How does a small helical protein grip a patch that is both greasy and charged? This site on a polymerase nucleotidyl transferase domain-containing protein from the Patescibacteria group displays neighbouring tyrosine and phenylalanine rings on a helix, with glutamates and lysines nearby. Burying rings is generally favorable, but stripping water from polar groups is costly unless they find new partners. All structures and outcomes here are computational predictions, untested by experiment.

The target sequence is: MIHMKMSINQDLLEIVCNKQNISYIGLFGSQARGDAHPDSDVDVLVDFEQTKSYFELARVQEALEKVFDKKVDLVLRNKIKSTLKHYIFNDLTTLYEKR

The starting design, a 94-residue minibinder, is: MKLNKRMARMVASMAPQMKSALESFKRGELEPTTVKRAMEDMVKEVEDEPELHRLLSSVIAKYKAYAEAGDRAGMERAMEDFIEVSEEAVRESN

Here is the predicted structure of the unmutated complex.
């Protein structure tokens, strides 16, 4: 298996996080483990300072896809299914956390 | 169909958001793909209610077909259909 590595535009990530009031974003899944395939989605756990509408979330997802240059699967911290907790937190790598 | 209280509250929030989005969409201030993503996320919330999931999935399929055809009036009608389906589901649950 070829090891795949994703590059992240950290400046753009911080701009998006500030503009969208993201308080936390962490990477999990295959990208966080370093075993992602070239066509793998990017799994991110996100928390916001305030509740987002479905349309606001869609715009955040679009903005993050530009940051990662890949499809993004966005999981909200307050909506984690209990069956997924271990999978998410076991490999969680913080990309941004607001002070 | 009869939604439980939690799902009824969640579904009740969908129509106002879609109505606001429809006005922005008519003004050219909302991309067709943004609407599609929002619809898909809304439908995921009701995956445990098969009849509503089927109805909203059918509306999303129409929306996607209109988007592929570049038919903005069709996309607007699909957004209106989404509003009607979600409002009816809430009314039937009261």
């Amino acid at each position: 298996m070829i090891h795949m590595k994703m590059s992240i535009n950290q400046d753009l990530l911080e701009i998006v996080c500030n503009k969208q009031n993201i308080s936390y974003i962490g990477l999990f899944g295959s990208q966080a483990r370093g075993d992602a395939h070239p066509d793998s989605d990017v799994d991110v756990l996100v928390d916001f300072e305030q509740t987002k509408s479905y349309f606001e979330l869609a715009r955040v997802q679009e903005a993050l896809e530009k940051v990662f240059d890949k499809k993004v699967d966005l999981v909200l911290r307050n909506k984690i299914k209990s069956t997924l907790k271990h999978y998410i937190f076991n490999d969680l790598t913080t990309l941004y956390e607001k002070r | 169909m009869k939604l439980n209280k939690r799902m009824a509250r969640m579904v009740a929030s969908m129509a106002p958001q879609m109505k606001s989005a429809l006005e922005s969409f008519k003004r050219g201030e909302l991309e067709p793909t943004t609407v599609k993503r929002a619809m898909e996320d809304m439908v995921k919330e009701v995956e445990d209610e098969p009849e509503l999931h089927r109805l909203l999935s059918s509306v999303i399929a129409k929306y996607k077909a209109y988007a592929e055809a570049g038919d903005r009036a069709g996309m607007e009608r699909a957004m209106e259909d989404f509003i009607e389906v979600s409002e009816e589901a809430v009314r039937e649950s009261n």

Each trial is made from, and compared with, the best design so far, called the parent.

Trial 1 combines A21Y in the binder's first helix with V35W in its second. Both original side chains rest against the target's Phe55. The pair is predicted to impair binding severely. No reliable complex emerges, perhaps because there is too little room beside Phe55, though the blame cannot be divided between the substitutions.

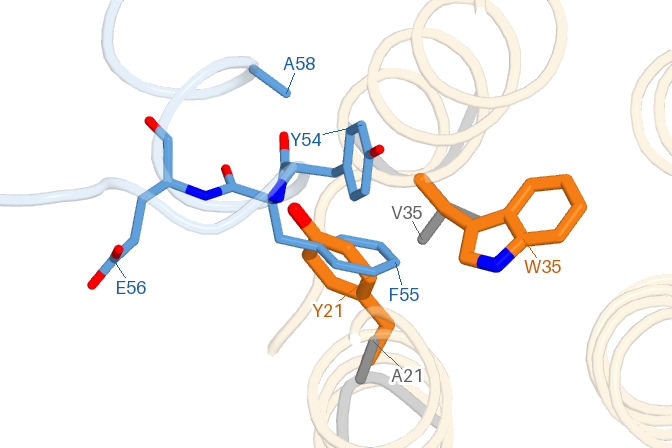
A21Y and V35W, overlaid on the parent's pose near target Tyr54 and Phe55, with old side chains gray, new ones orange and target residues blue. Dashes in these pictures mark polar contacts in a single prediction; some don't hold up in repeat predictions, and the text doesn't count them.

Trial 2 makes M14F and R37I. The binder's Met14 only grazes target Tyr54, while its Arg37 lies against target Ala58 and Glu62 and forms salt bridges with Glu62 and Glu65. Together the substitutions are predicted to improve binding greatly, and this variant becomes the parent. Phe14 packs against Tyr54, Ile37 keeps the packing without the salt bridges, and the binder's Glu45 gains a hydrogen bond to Tyr54. Better nonpolar burial plausibly outweighs the lost ion pairs, but neither substitution can be credited alone.

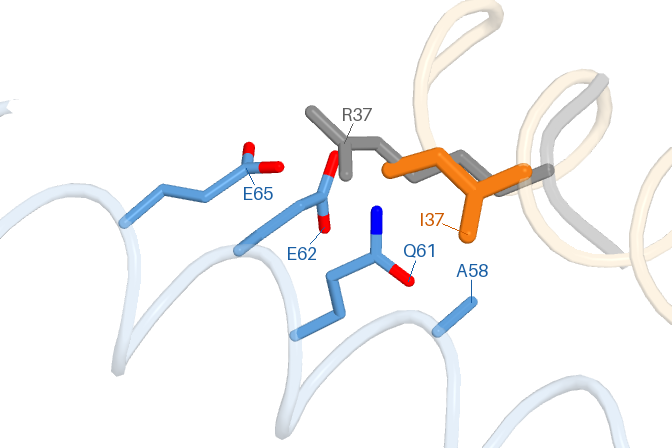
R37I beside target Ala58, Gln61, Glu62 and Glu65.

Trial 3 places A38Y and M42S in the second helix, where Ala38 and Met42 each touch target Tyr54 and Phe55. This is predicted to impair binding sharply, and the binder finds no dependable placement. Tyrosine may crowd the target's rings, serine may leave them uncovered, or both.

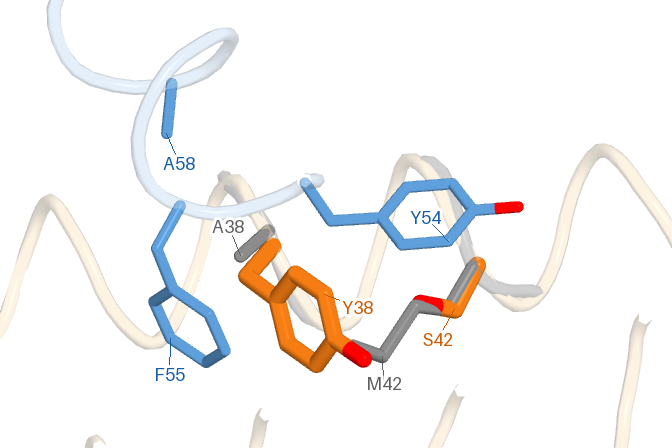
A38Y and M42S, overlaid on the parent's pose near target Tyr54, Phe55 and Ala58.

Trial 4 pairs M18V with E45V. Met18, in the first helix, contacts target Phe55. Glu45, in the second, packs against and hydrogen-bonds to target Tyr54 and forms a salt bridge with Lys79. The combination is predicted to impair binding. Each valine still touches its ring, and the binder's Asp41 now meets Tyr54, but the polar bonds at position 45 disappear. Their loss is a likely cost, although shortening residue 18 may also matter.

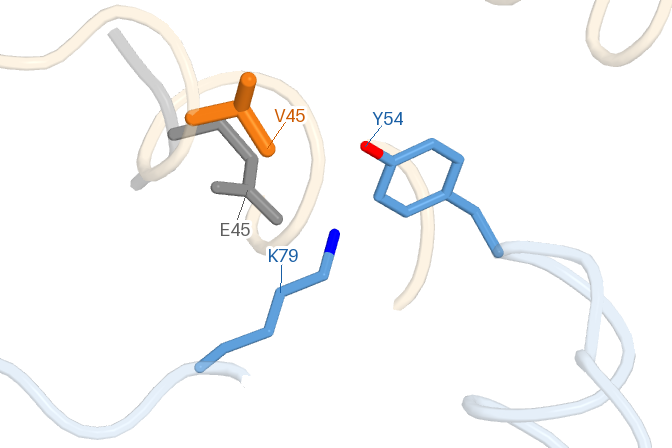
E45V beside target Tyr54 and Lys79.

Trial 5 introduces Q17E and S86F. The binder's Gln17 touches target Ser53 and Phe55 and hydrogen-bonds to the backbone of Tyr54, whereas Ser86, in its fourth helix, has no lasting target contact. These changes are predicted to impair binding greatly. Glu17 keeps the backbone bond but trades Phe55 for Tyr54 as a packing partner, and Phe86 stays off the interface. Elsewhere in the binder, Asp41 gains contact with Tyr54 and Met42 loses Phe55. Partly burying a charge could be expensive, or Phe86 could disturb the binder's fold; the contacts do not settle it.

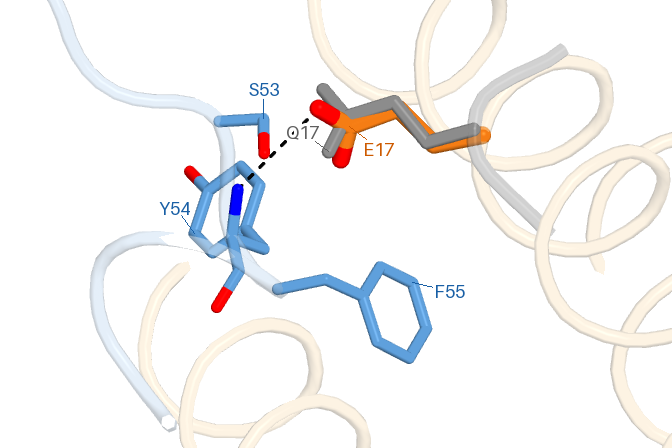
Q17E beside target Ser53, Tyr54 and Phe55.

Trial 6 makes the single substitution A21V, at a first-helix alanine lying against target Phe55. It is predicted to impair binding severely, leaving no convincing complex. Valine adds just two methyl groups, which suggests a very close fit, and its branched shape also suits a helix less well.

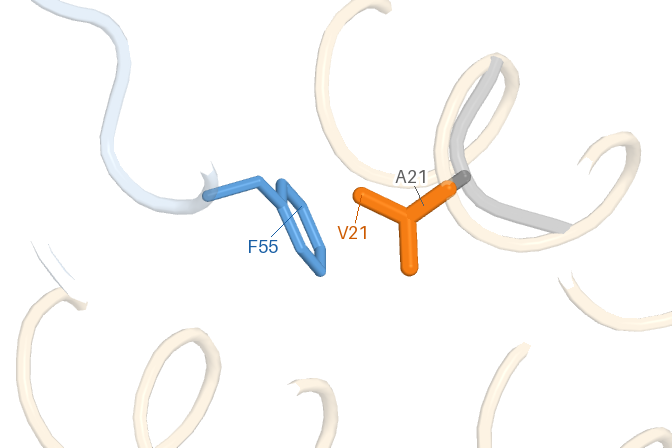
A21V, overlaid on the parent's pose near target Phe55.

Trial 7 combines V35Y and E45F. Val35 touches target Phe55, and Glu45 links target Tyr54 and Lys79. The pair is predicted to impair binding heavily, and the binder's position becomes uncertain. Crowding at position 35 and the loss of polar bonds at 45 are both reasonable explanations.

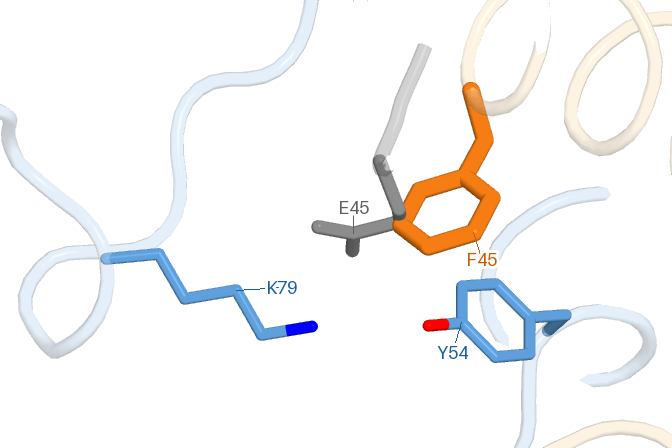
E45F, overlaid on the parent's pose near target Tyr54 and Lys79.

Trial 8, E45D, shortens that same link to target Tyr54 and Lys79 by one methylene. The substitution is predicted to improve binding and is carried forward. Asp45 retains the hydrogen bond, the salt bridge and the packing against Tyr54, and now packs against Lys79 too. The binder's Asp41 picks up Tyr54, while its Met42 lets go of Phe55. A shorter acid may hold the same partners while giving up less conformational freedom.

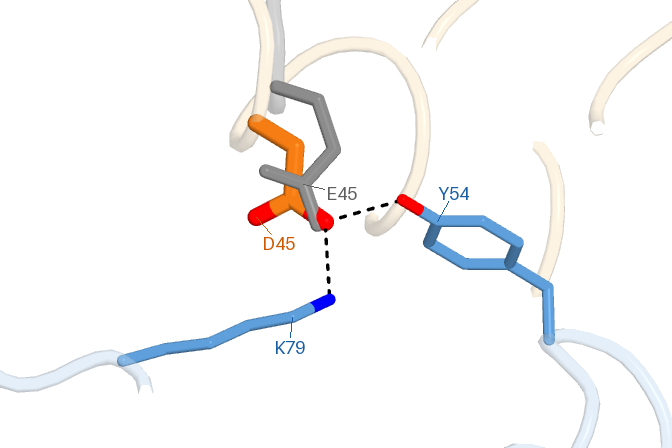
E45D beside target Tyr54 and Lys79.

Trial 9 makes T34H in the second helix, where threonine hydrogen-bonds to target Glu62. Histidine is predicted to impair binding. It keeps a hydrogen bond to Glu62, although a backbone-mediated one is lost, and spreads over target Ala58, Arg59 and Glu62. Meanwhile the binder's Ile37 loses touch with Glu62. The ring may be making its contacts at the expense of better ones.

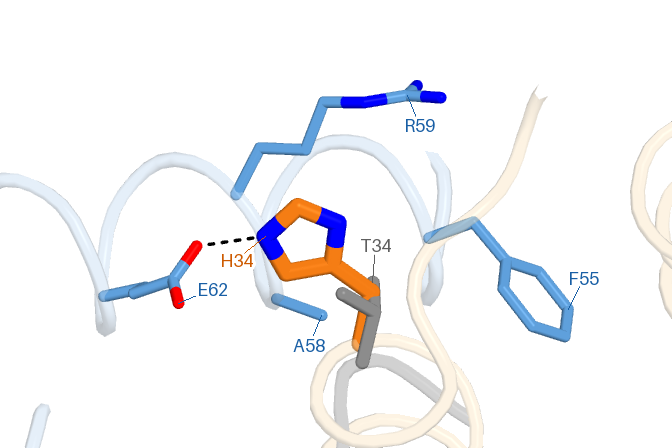
T34H beside target Phe55, Ala58, Arg59 and Glu62.

Trial 10 tests A21Y alone, again replacing the alanine that meets target Phe55. It is predicted to impair binding severely, with no trustworthy bound arrangement. Tyrosine is thus disruptive even without V35W, probably because space here is limited.

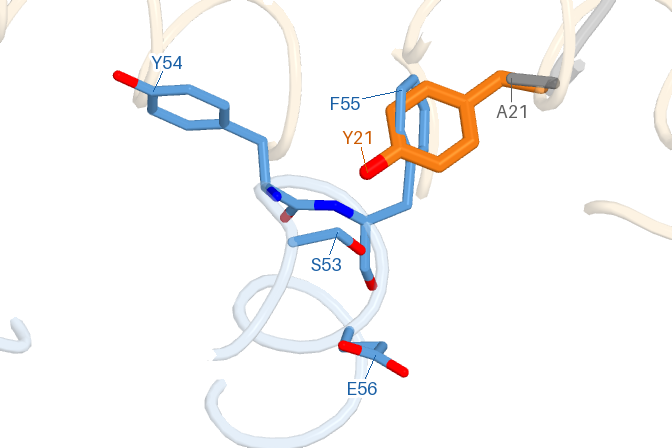
A21Y, overlaid on the parent's pose near target Ser53, Tyr54, Phe55 and Glu56.

Trial 11 makes A38L and M42Y. In this parent, Ala38 touches target Tyr54 and Phe55, and Met42 touches only Tyr54. The substitutions are predicted to impair binding greatly, and no well-defined complex results. Like trial 3, this enlarges residue 38, which suggests crowding, but both trials also remove Met42.

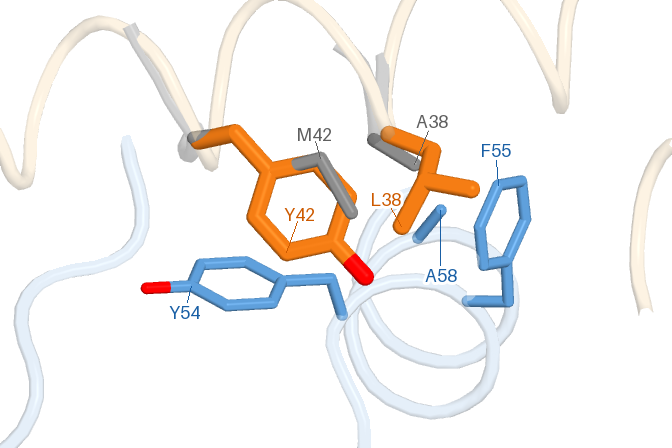
A38L and M42Y, overlaid on the parent's pose near target Tyr54, Phe55 and Ala58.

Trial 12, D41F, replaces a second-helix aspartate that leans on target Tyr54. Phenylalanine is predicted to improve binding and joins the parent. Its ring keeps Tyr54 and reaches the target's Leu57 and, on a strand, Leu74. This hydrophobic patch probably suits a nonpolar ring better than a carboxylate, which prefers water.

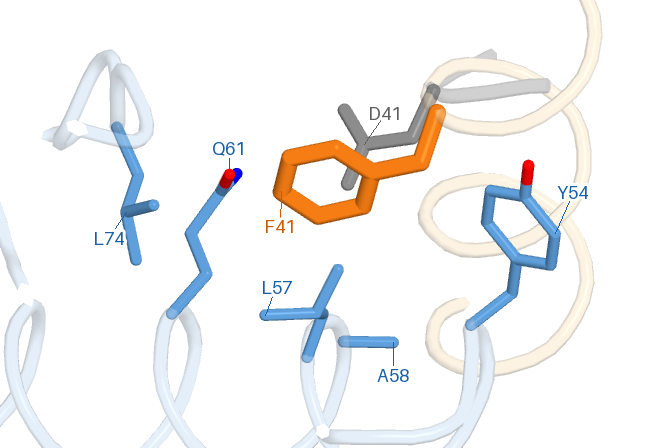
D41F beside target Tyr54, Leu57 and Leu74.

Trial 13 combines A21G and D48G. Ala21 contacts target Phe55, and Asp48, in a binder loop, forms a salt bridge with target Lys81. Binding is predicted to stay about the same, so the parent stands. Gly21 only brushes Phe55, Gly48 makes no persistent contact, and the binder's Glu47 stops packing against Lys81. Unless the effects cancel, these contacts contribute little, and smallness may be what counts at position 21.

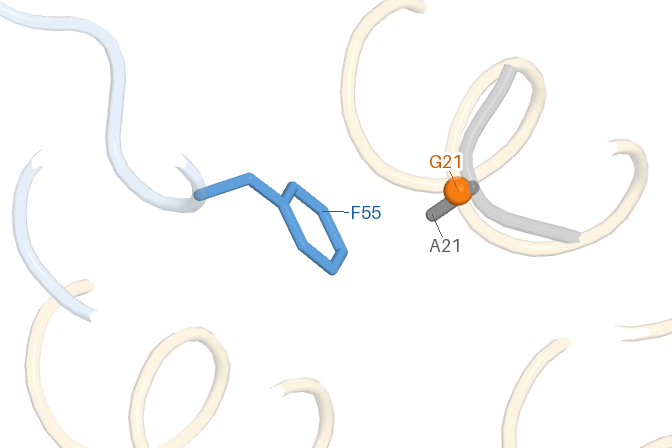
A21G beside target Phe55.

Trial 14 pairs A21F with L30W. The binder's Ala21 and its loop residue Leu30 both lie against target Phe55. This pair is predicted to impair binding. Phe21 does touch Phe55, but the binder's Gln17 and Met18 lose that ring, and Trp30 has no steady hold on the target. A large residue at 21 can therefore be accommodated in this combination, apparently by displacing its neighbours, though losing Leu30 may share the cost.

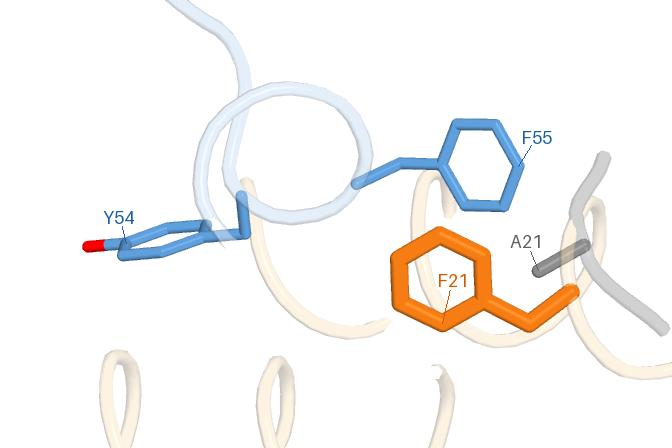
A21F beside target Tyr54 and Phe55.

Trial 15 makes E47D at a loop glutamate that packs against target Lys81 and pairs with its charge. The substitution is predicted to leave binding essentially unchanged and is not kept. Asp47 preserves the salt bridge but loses the packing, and the binder's Asp48 loses its own bridge. The exact arrangement around this lysine seems to matter little.

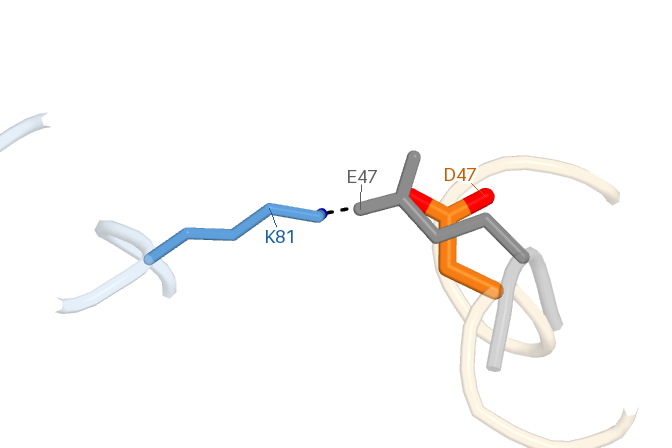
E47D beside target Lys81.

Trial 16, F14Y, adds a hydroxyl to the first-helix ring that rests on target Tyr54. No appreciable change in binding is predicted, and the parent keeps Phe14. Tyr14 packs against the same residue, suggesting that the ring supplies the contact and the hydroxyl adds little.

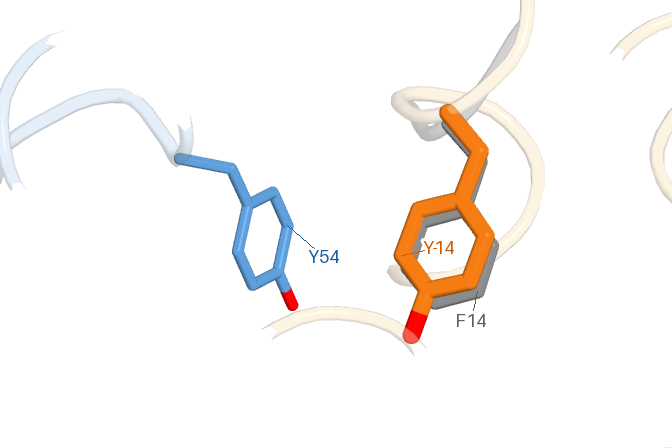
F14Y beside target Tyr54.

The best design overall is that of trial 12, carrying M14F, R37I, D41F and E45D. Together these are predicted to improve binding greatly over the start, with a confidently modelled interface.

Its sequence is: MKLNKRMARMVASFAPQMKSALESFKRGELEPTTVKIAMEFMVKDVEDEPELHRLLSSVIAKYKAYAEAGDRAGMERAMEDFIEVSEEAVRESN

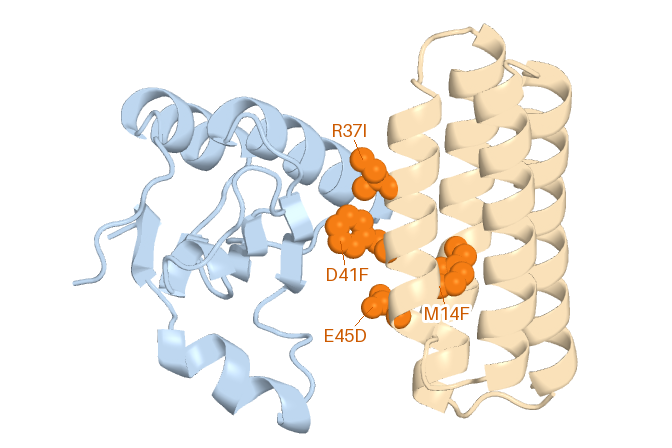
The whole final complex, with the target pale blue, the binder pale orange and side chains that differ from the start as orange spheres.

The predictions favor a binder that fits closely around the target's Tyr54 and Phe55. Around Tyr54, they favor an aromatic ring at binder position 14, a retained Met42, and a phenylalanine at 41 that also reaches target Leu57 and Leu74. Position 45 does best with a short acid joining Tyr54 to target Lys79. Around Phe55, the favored lining is the binder's nonpolar Met18, Leu30 and Val35, with neutral Gln17 bonding to the target backbone and very small residues at 21 and probably 38. Toward target Glu62, Thr34 is preferred to histidine, and nonpolar Ile37 serves well, though it is tested only alongside Phe14. The acidic loop facing target Lys81 appears forgiving.

The clearest thing to avoid is enlarging binder position 21. On the weaker evidence of paired substitutions, the predictions also disfavor bulk at 35 or 38, a charge at 17, and a nonpolar replacement for the acid at 45.